Helical minibinder mutations at the 67–90 surface of a DUF503 domain-containing protein

The target is a bacterial DUF503 domain-containing protein, or one domain of it, shown here as a single chain: MHVGTCEIRLRLHQIDSLKAKRGICKSLVAQLRNRFNVSVSEVEHLDSKEYLGLGIGSVSSSKAVIDQSFMRILEVLSDDRRFEVEDYAQTYL
The starting binder is an 84-residue helical minibinder: DEDLAREARRIKRALIRLFLEVVASEDFDEEELEELKKEIREMENKIEDPEEKASFARYARQFLRMLERHIERKERELERKQSQ

Co-folded model of the target and the binder:
């Protein structure tokens, strides 16, 4: 059994309020949960209008399946124009 | 053009795969970062469409900054362990 996690920091573009940020976060979390077999939530920068910190976890019998999910998630996030991926870190348990 | 867009996506995925391989590596250092920069420039040169080439360049800058942060974190951890 393999368990992988990653933490991703996103820098948001010109967000006027925490309400607007929470809307982006809610939409993004739902999108990722819907498209990938992962657990995801905001885990850092909760009171920041500038940053959004995501924590993502996945479990599989295949490490390669988790690797592919994280690769595709990073691709999706890097293509989104609402923010820039500023940092990425991963850990396999 | 769909063919150009498909090729650009393939090259971007190759960059992301390369980034994740490097992040997983125990041995990545500044010399390997310089070799990676050369490889990324070669990948960029293969992209013919100027708009897709500019998009790739933005991708590449983003991932290179993250790699620099990764190296800095590993260096700080090594220094902290040696101080204990």
């Amino acid at each position: 059994m393999h368990v992988g996690t990653c933490e991703i920091r996103l820098r948001l573009h010109q967000i006027d309020s925490l309400k607007a940020k929470r809307g982006i976060c809610k939409s993004l979390v739902a999108q990722l949960r819907n498209r990938f077999n992962v657990s995801v939530s905001e885990v850092e920068h909760l009171d920041s209008k500038e940053y959004l910190g995501l924590g993502i976890g996945s479990v599989s019998s295949s490490k390669a399946v988790i690797d592919q999910s994280f690769m595709r998630i990073l691709e999706v996030l890097s293509d989104d124009r609402r923010f820039e991926v500023e940092d990425y870190a991963q850990t396999y348990l | 053009d769909e063919d150009l867009a498909r090729e650009a996506r393939r090259i971007k995925r190759a960059l992301i795969r390369l980034f994740l391989e490097v992040v997983a590596s125990e041995d990545f250092d500044e010399e390997e970062l310089e070799e990676l920069k050369k490889e990324i420039r070669e990948m960029e040169n293969k992209i013919e469409d100027p708009e897709e080439k500019a998009s790739f360049a933005r991708y590449a800058r983003q991932f290179l900054r993250m790699l620099e942060r990764h190296i800095e974190r590993k260096e700080r951890e090594l220094e902290r362990k040696q101080s204990q």

The site on the target combines one face of a helix (Asp67, Met71, Leu74, Glu75, Ser78, Asp79), a loop residue (Arg81) and a strand running from Glu84 to Gln90. Met71, Leu74, Val85 and Tyr88 offer greasy or aromatic surface, and acidic residues surround them. The starting binder meets this site with two helices. On helix 1, Arg13 forms a salt bridge with Glu75, while Ile16, Phe19 and Leu20 cover Met71, Leu74 and Tyr88. On helix 3, Tyr59, Gln62, Phe63, Arg65, Met66, Arg69 and Arg73 run from the target's helix down along its strand. All structures and outcomes described here are computed, and no experiment has yet tested any of them.

The first mutant is M66L, on helix 3 of the binder. Its predicted binding is reduced. Met66 lies along the target strand against Val85, Glu86, Asp87 and Tyr88; Leu66 keeps the first three but loses Tyr88. The shorter, branched side chain probably reaches less of the strand, so the starting design remains the current lead.

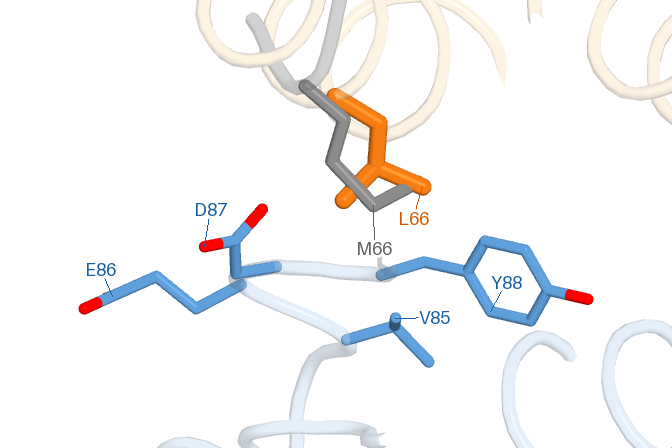
Close-up of M66L, with the old side chain gray, the new one orange and target residues Val85, Glu86, Asp87 and Tyr88 blue. Dashes in these pictures mark polar contacts in a single prediction; some don't hold up in repeat predictions, and the text doesn't count them.

Next comes Q62M, one helical turn before Met66. This mutation is predicted to destabilize the complex strongly. Gln62 rests on Glu84 and Val85 and hydrogen-bonds to the backbone of Val85. The model does not settle on a reliable pose for the mutant, so its new contacts cannot be read. Methionine cannot replace the side-chain hydrogen bond, which may be part of the cost. The lead is unchanged.

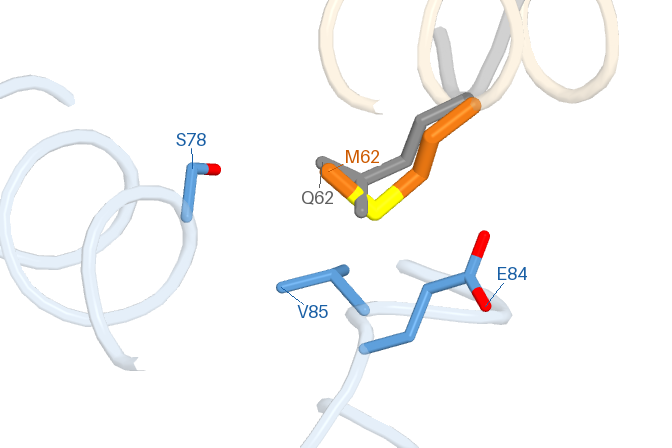
Close-up of Q62M on the starting design, with target residues Ser78, Glu84 and Val85.

The A24S mutant changes a small residue near the end of helix 1. Computed binding goes up, and A24S becomes the current lead. Both Ala24 and Ser24 only graze the target's Gln90, so the contacts do not explain the gain.

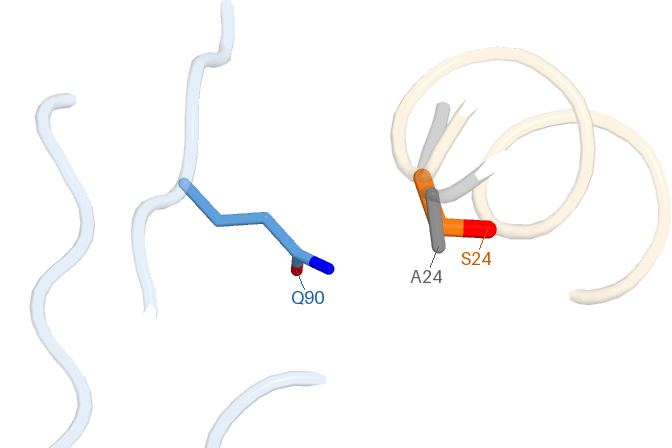
Close-up of A24S beside target residue Gln90.

Q62Y returns to position 62, now with Ser24 in place. Predicted binding is greatly reduced. In this lead, Gln62 hydrogen-bonds to the backbone of both Ser78 and Val85 and lies against Glu84. With tyrosine there, no dependable pose emerges. The bulk of the ring may be hard to fit where the slimmer glutamine sits, and the A24S design stays in front.

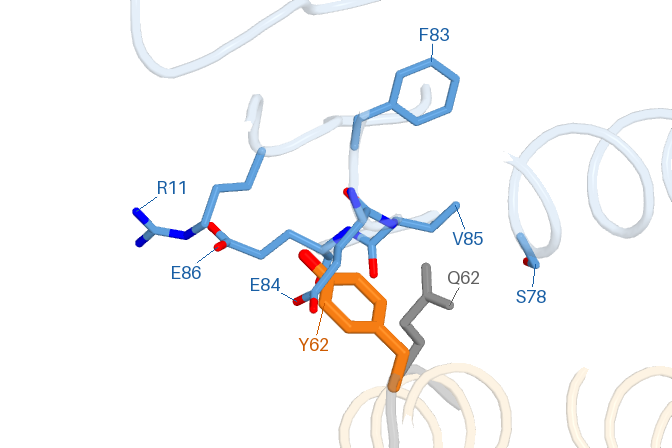
Close-up of Q62Y laid onto the earlier design's pose, with target residues Arg11, Ser78, Phe83, Glu84, Val85 and Glu86.

The L20S mutation swaps a greasy helix 1 residue for a small polar one. Predicted binding is essentially unchanged, so the lead stays as it is. Leu20 touches Met71 and Tyr88, whereas Ser20 keeps only Met71. Elsewhere, the binder's Lys12 and Arg13 lose salt bridges with Asp79 and Glu75, while Phe19 gains contact with Met71 and Gln62 with Ser78. Those gains may offset the losses.

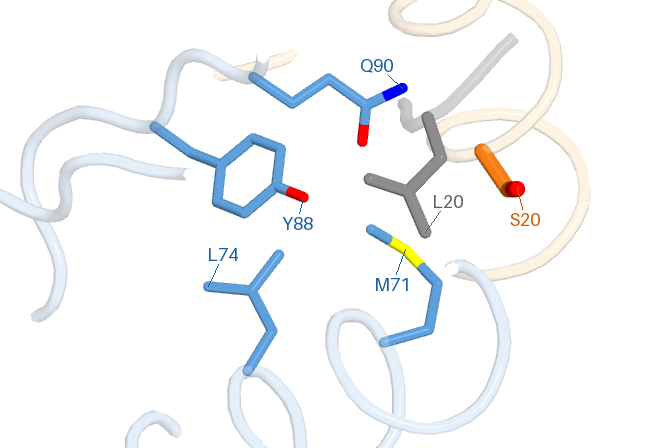
Close-up of L20S, with target residues Met71, Leu74, Tyr88 and Gln90.

In R13I, a positive side chain on helix 1 becomes a greasy one. The mutant is expected to have reduced affinity. Arg13 pairs with the target's Glu75 in a salt bridge; Ile13 merely brushes that residue. Losing a charge partner for Glu75 is a plausible contributor, though L20S loses the same salt bridge without a predicted penalty. Contacts also shift around Met66 and Arg69, and the lead is kept.

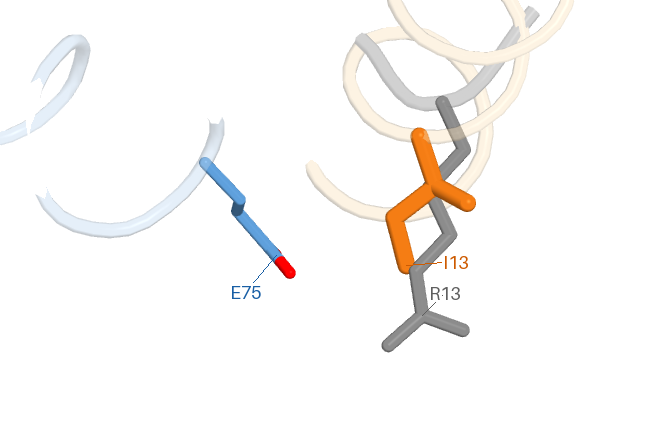
Close-up of R13I facing target residue Glu75.

R58I makes a similar exchange of charge for grease, this time on helix 3. The complex is predicted to be strongly destabilized. Arg58 hydrogen-bonds to the backbone of Asp80 and Phe83 and lies against Glu84. The isoleucine version has no trustworthy pose. Isoleucine can offer neither the hydrogen bonds nor the positive charge beside these acidic residues, which probably matters here. The current lead does not change.

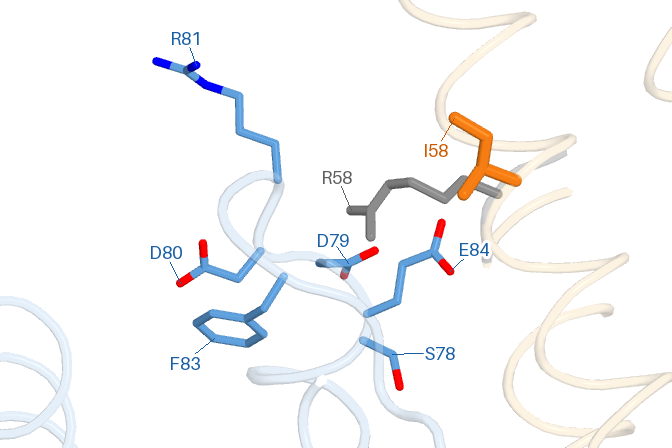
Close-up of R58I laid onto the earlier design's pose, with target residues Ser78, Asp79, Asp80, Arg81, Phe83 and Glu84.

F19M replaces an aromatic residue on helix 1 with a flexible one. Computed binding goes down. Phe19 spans Leu74 and Tyr88, but Met19 holds only Tyr88. The loss of the flat ring and of the Leu74 contact probably weakens this greasy patch, and Phe19 is retained.

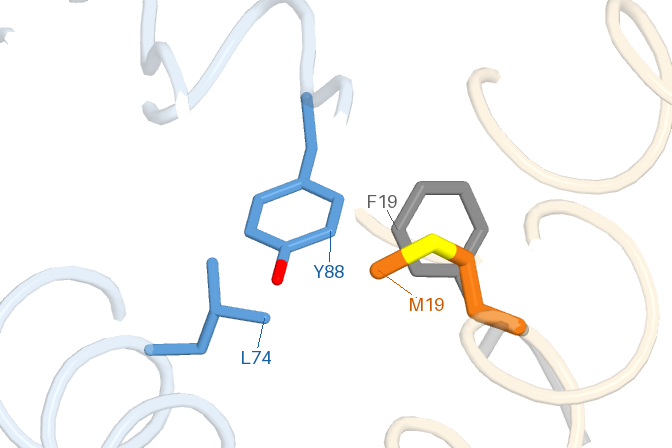
Close-up of F19M, with target residues Leu74 and Tyr88.

Q62M is now tried again, on the lead that carries Ser24. Once more its predicted binding is greatly reduced. This time the pose is readable: Met62 touches Ser78, Glu84 and Val85, but the hydrogen bonds Gln62 makes to the backbone of Ser78 and Val85 are gone. Lys12 also loses its salt bridge with Asp79, and Tyr59 its contact with that residue. The lost polar contacts probably outweigh what methionine adds, and the lead still carries Gln62.

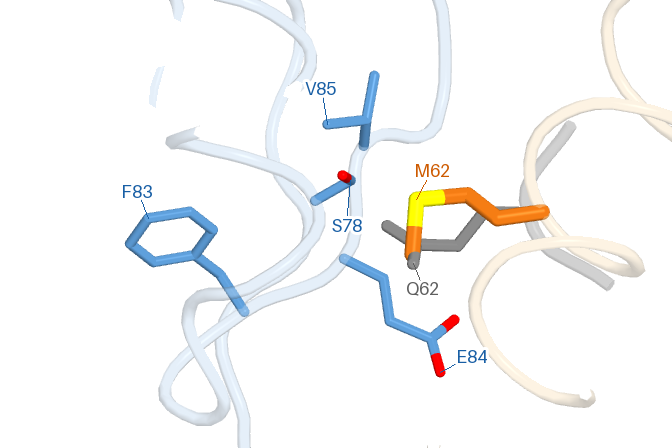
Close-up of Q62M on the A24S design, with target residues Ser78, Phe83, Glu84 and Val85.

The M66R mutant puts a positive charge at the strand-facing position 66. A large loss of predicted binding follows. Met66 covers Val85, Glu86 and Asp87 in this lead, and the arginine mutant gives no pose firm enough to interpret. Glu86 and Asp87 might seem to invite a positive charge, but the target's Arg9 is also close by, and arginine gives up methionine's greasy surface against Val85. The lead is not replaced.

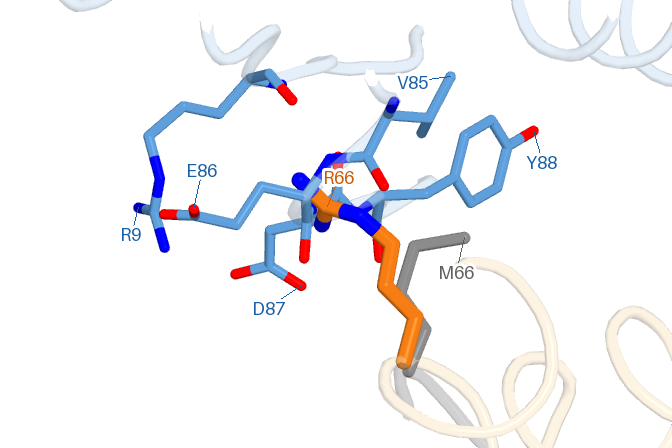
Close-up of M66R laid onto the earlier design's pose, with target residues Arg9, Val85, Glu86, Asp87 and Tyr88.

M66Y tests an aromatic ring at the same place. It, too, is predicted to destabilize the complex strongly. The contacts of Met66 with Val85, Glu86 and Asp87 have no readable replacement, because the model is unsure how this mutant sits. The rigid ring may not fit where flexible methionine does. Met66 stays in the lead.

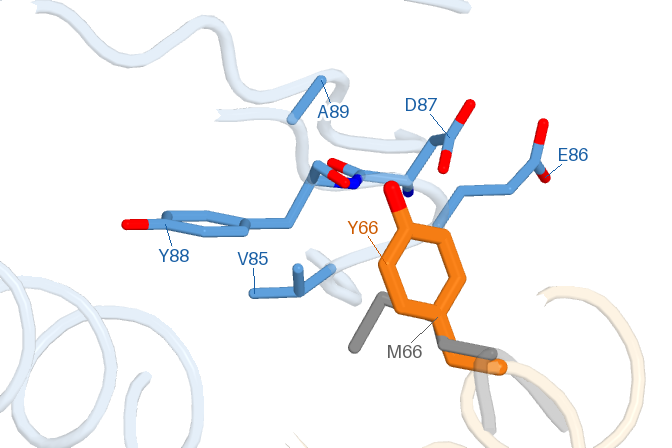
Close-up of M66Y laid onto the earlier design's pose, with target residues Val85, Glu86, Asp87, Tyr88 and Ala89.

With F63S, a large aromatic residue on helix 3 becomes a small polar one. Predicted binding is reduced by a wide margin. Phe63 sits against Leu74 and Ser78 on the target helix, and the serine mutant has no well-defined pose. Serine has too little greasy surface to cover Leu74 in the same way, a likely reason for the drop. The lead keeps Phe63.

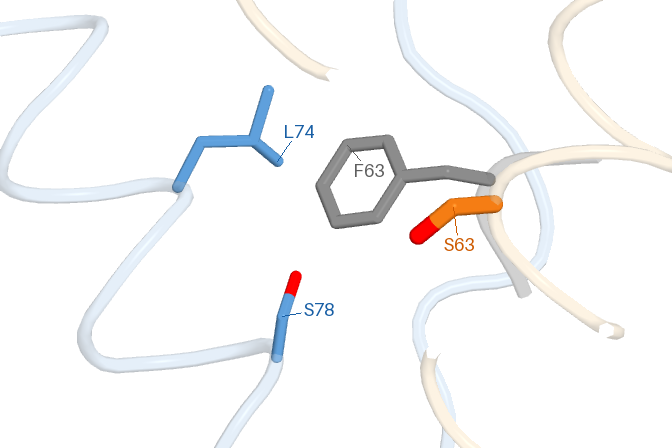
Close-up of F63S laid onto the earlier design's pose, with target residues Leu74 and Ser78.

R73F lies further along helix 3. Computed binding barely moves, and the lead remains. Although Arg73 forms a salt bridge with Asp87 in the starting design, it has no steady target contact in the current lead, and neither does Phe73. A residue that is not engaged can plausibly change without much effect.

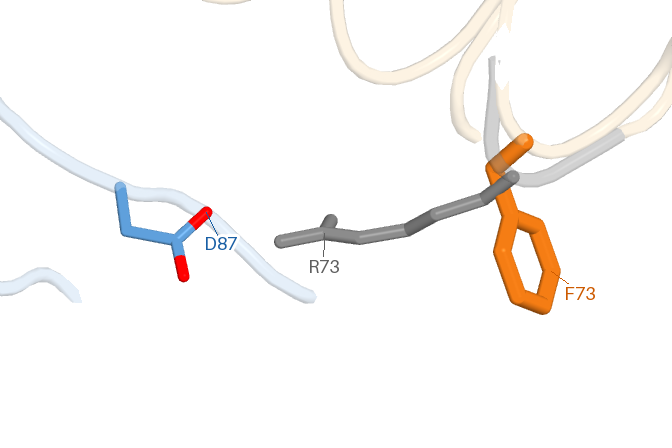
Close-up of R73F near target residue Asp87.

L20V trims the side chain at position 20 while keeping it greasy. The mutant is expected to have much reduced affinity. Val20 keeps Met71 and loses Tyr88, and Arg13 loses its salt bridge with Glu75. Since L20S shows these same losses with no predicted penalty, the contacts do not explain the difference, and the lead is unaltered.

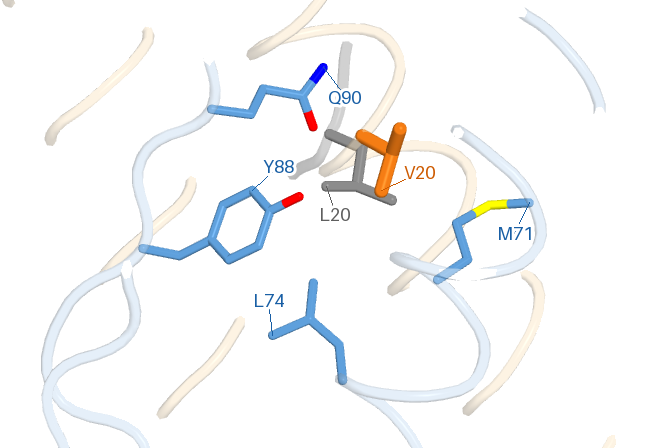
Close-up of L20V, with target residues Met71, Leu74, Tyr88 and Gln90.

I16F enlarges a greasy residue in the middle of helix 1. It is predicted to stabilize the complex and becomes the current lead, together with Ser24. Ile16 touches Met71, Leu74 and Glu75; Phe16 keeps Met71 and Leu74 and adds Asp67 and Tyr88. The larger aromatic surface probably covers this greasy patch better. Around it, Lys12 switches its salt bridge from Asp79 to Glu75, Arg13 gives up its own with Glu75, Leu20 moves from Met71 to Gln90, and Ser55 gains a hydrogen bond to Asp79.

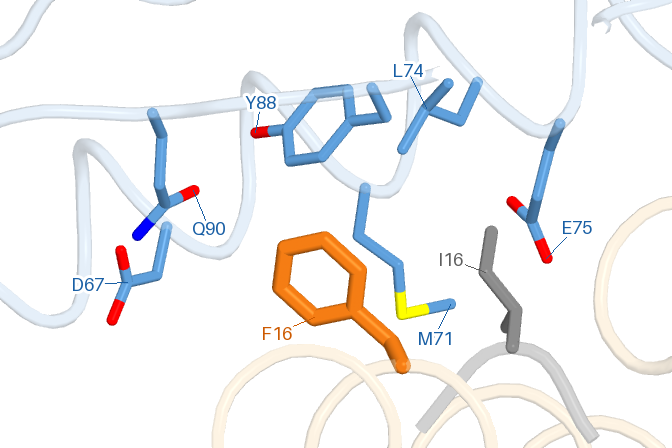
Close-up of I16F, with target residues Asp67, Met71, Leu74, Glu75, Tyr88 and Gln90.

Q62M appears again, now alongside Phe16. Here predicted binding is improved, and the mutant becomes the current lead. Gln62 hydrogen-bonds to the backbone of Ser78 and Val85 and touches Ser78 and Glu84; Met62 gives up those bonds but lies against Leu74, Ser78 and Val85. The Leu74 contact is absent from the readable pose of the earlier Q62M mutant. With Phe16 present, methionine may join a larger greasy cluster, enough to outweigh the lost hydrogen bonds and the lost salt bridge between Arg61 and Glu84.

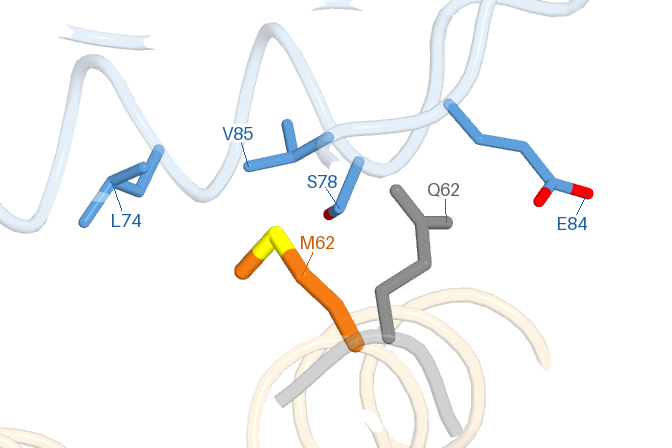
Close-up of Q62M on the design carrying Phe16, with target residues Leu74, Ser78, Glu84 and Val85.

F19I revisits position 19 on this new lead. Predicted binding falls sharply. Phe19 rests on Tyr88, while Ile19 touches Met71 in a pose that differs from the lead's. Losing the aromatic ring beside Tyr88 may contribute, but the changed pose prevents a clean residue-by-residue comparison. The lead stands.

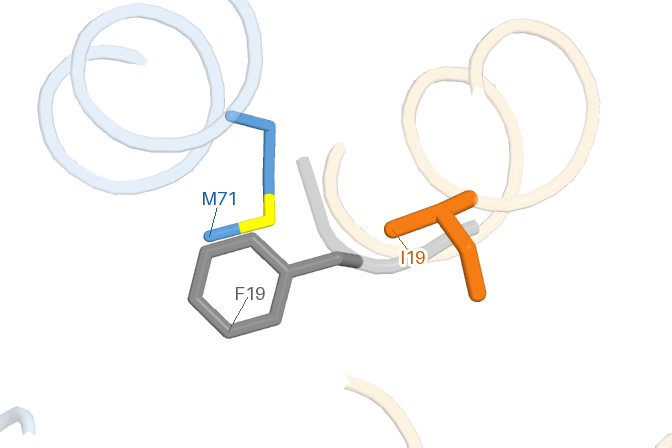
Close-up of F19I, with the old binder laid onto the new pose and target residue Met71 shown.

M66I places a branched side chain at position 66. The complex is predicted to be strongly destabilized. Both Met66 and Ile66 touch Val85, Glu86, Asp87 and Tyr88, so the direct contacts do not explain the result. The visible losses are elsewhere: Phe16 leaves Leu74 and Tyr88, and Leu20 leaves Gln90. The stiffer isoleucine may shift how the helices sit. The lead is retained.

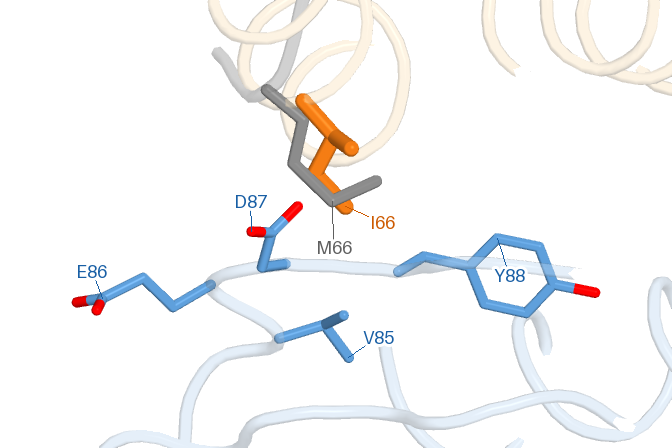
Close-up of M66I, with target residues Val85, Glu86, Asp87 and Tyr88.

The best design overall therefore carries A24S, I16F and Q62M, and its predicted binding is far better than that of the starting binder: DEDLAREARRIKRALFRLFLEVVSSEDFDEEELEELKKEIREMENKIEDPEEKASFARYARMFLRMLERHIERKERELERKQSQ

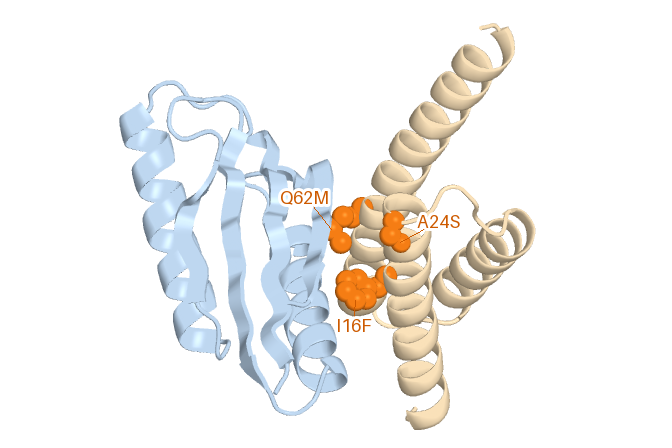
The whole final complex, with the target pale blue, the binder pale orange and the side chains that differ from the start shown as orange spheres.

The predictions favor a binder that covers the target's greasy strip and places positive or polar groups at its acidic rim. On helix 1, position 16 favors a large aromatic side chain over isoleucine, with Phe16 reaching Asp67, Met71, Leu74 and Tyr88. Position 19 also favors phenylalanine; methionine and isoleucine both lower predicted binding. On helix 3, Phe63 should stay large and greasy against Leu74, as serine is costly there.

Position 66 favors methionine, long and flexible, along Val85 to Tyr88. Leucine, isoleucine, tyrosine and arginine are all predicted to be worse, so neither greasiness nor charge alone is enough. Position 62 depends on its surroundings: glutamine is favored beside Ile16, methionine beside Phe16, and tyrosine fails in the one setting tried, beside Ile16. A mutation that fails in one background can thus be worth retesting after a neighboring region changes.

For the acidic rim, Arg58 is best kept, since isoleucine there is strongly disfavored; in the final model it forms a salt bridge with Asp79. Arginine is also preferred to isoleucine at position 13, although its salt bridge with Glu75 is not essential in every design: Lys12 takes over that partner in the final model. Position 20 is harder to read, because serine is tolerated and valine is not, so leucine is the safe choice. Position 73 tolerates phenylalanine while it lacks a steady contact. Serine at position 24 is favored over alanine for reasons the contacts do not reveal. The main things to avoid are shrinking the aromatic residues, replacing Met66, and trading Arg58 for a greasy side chain.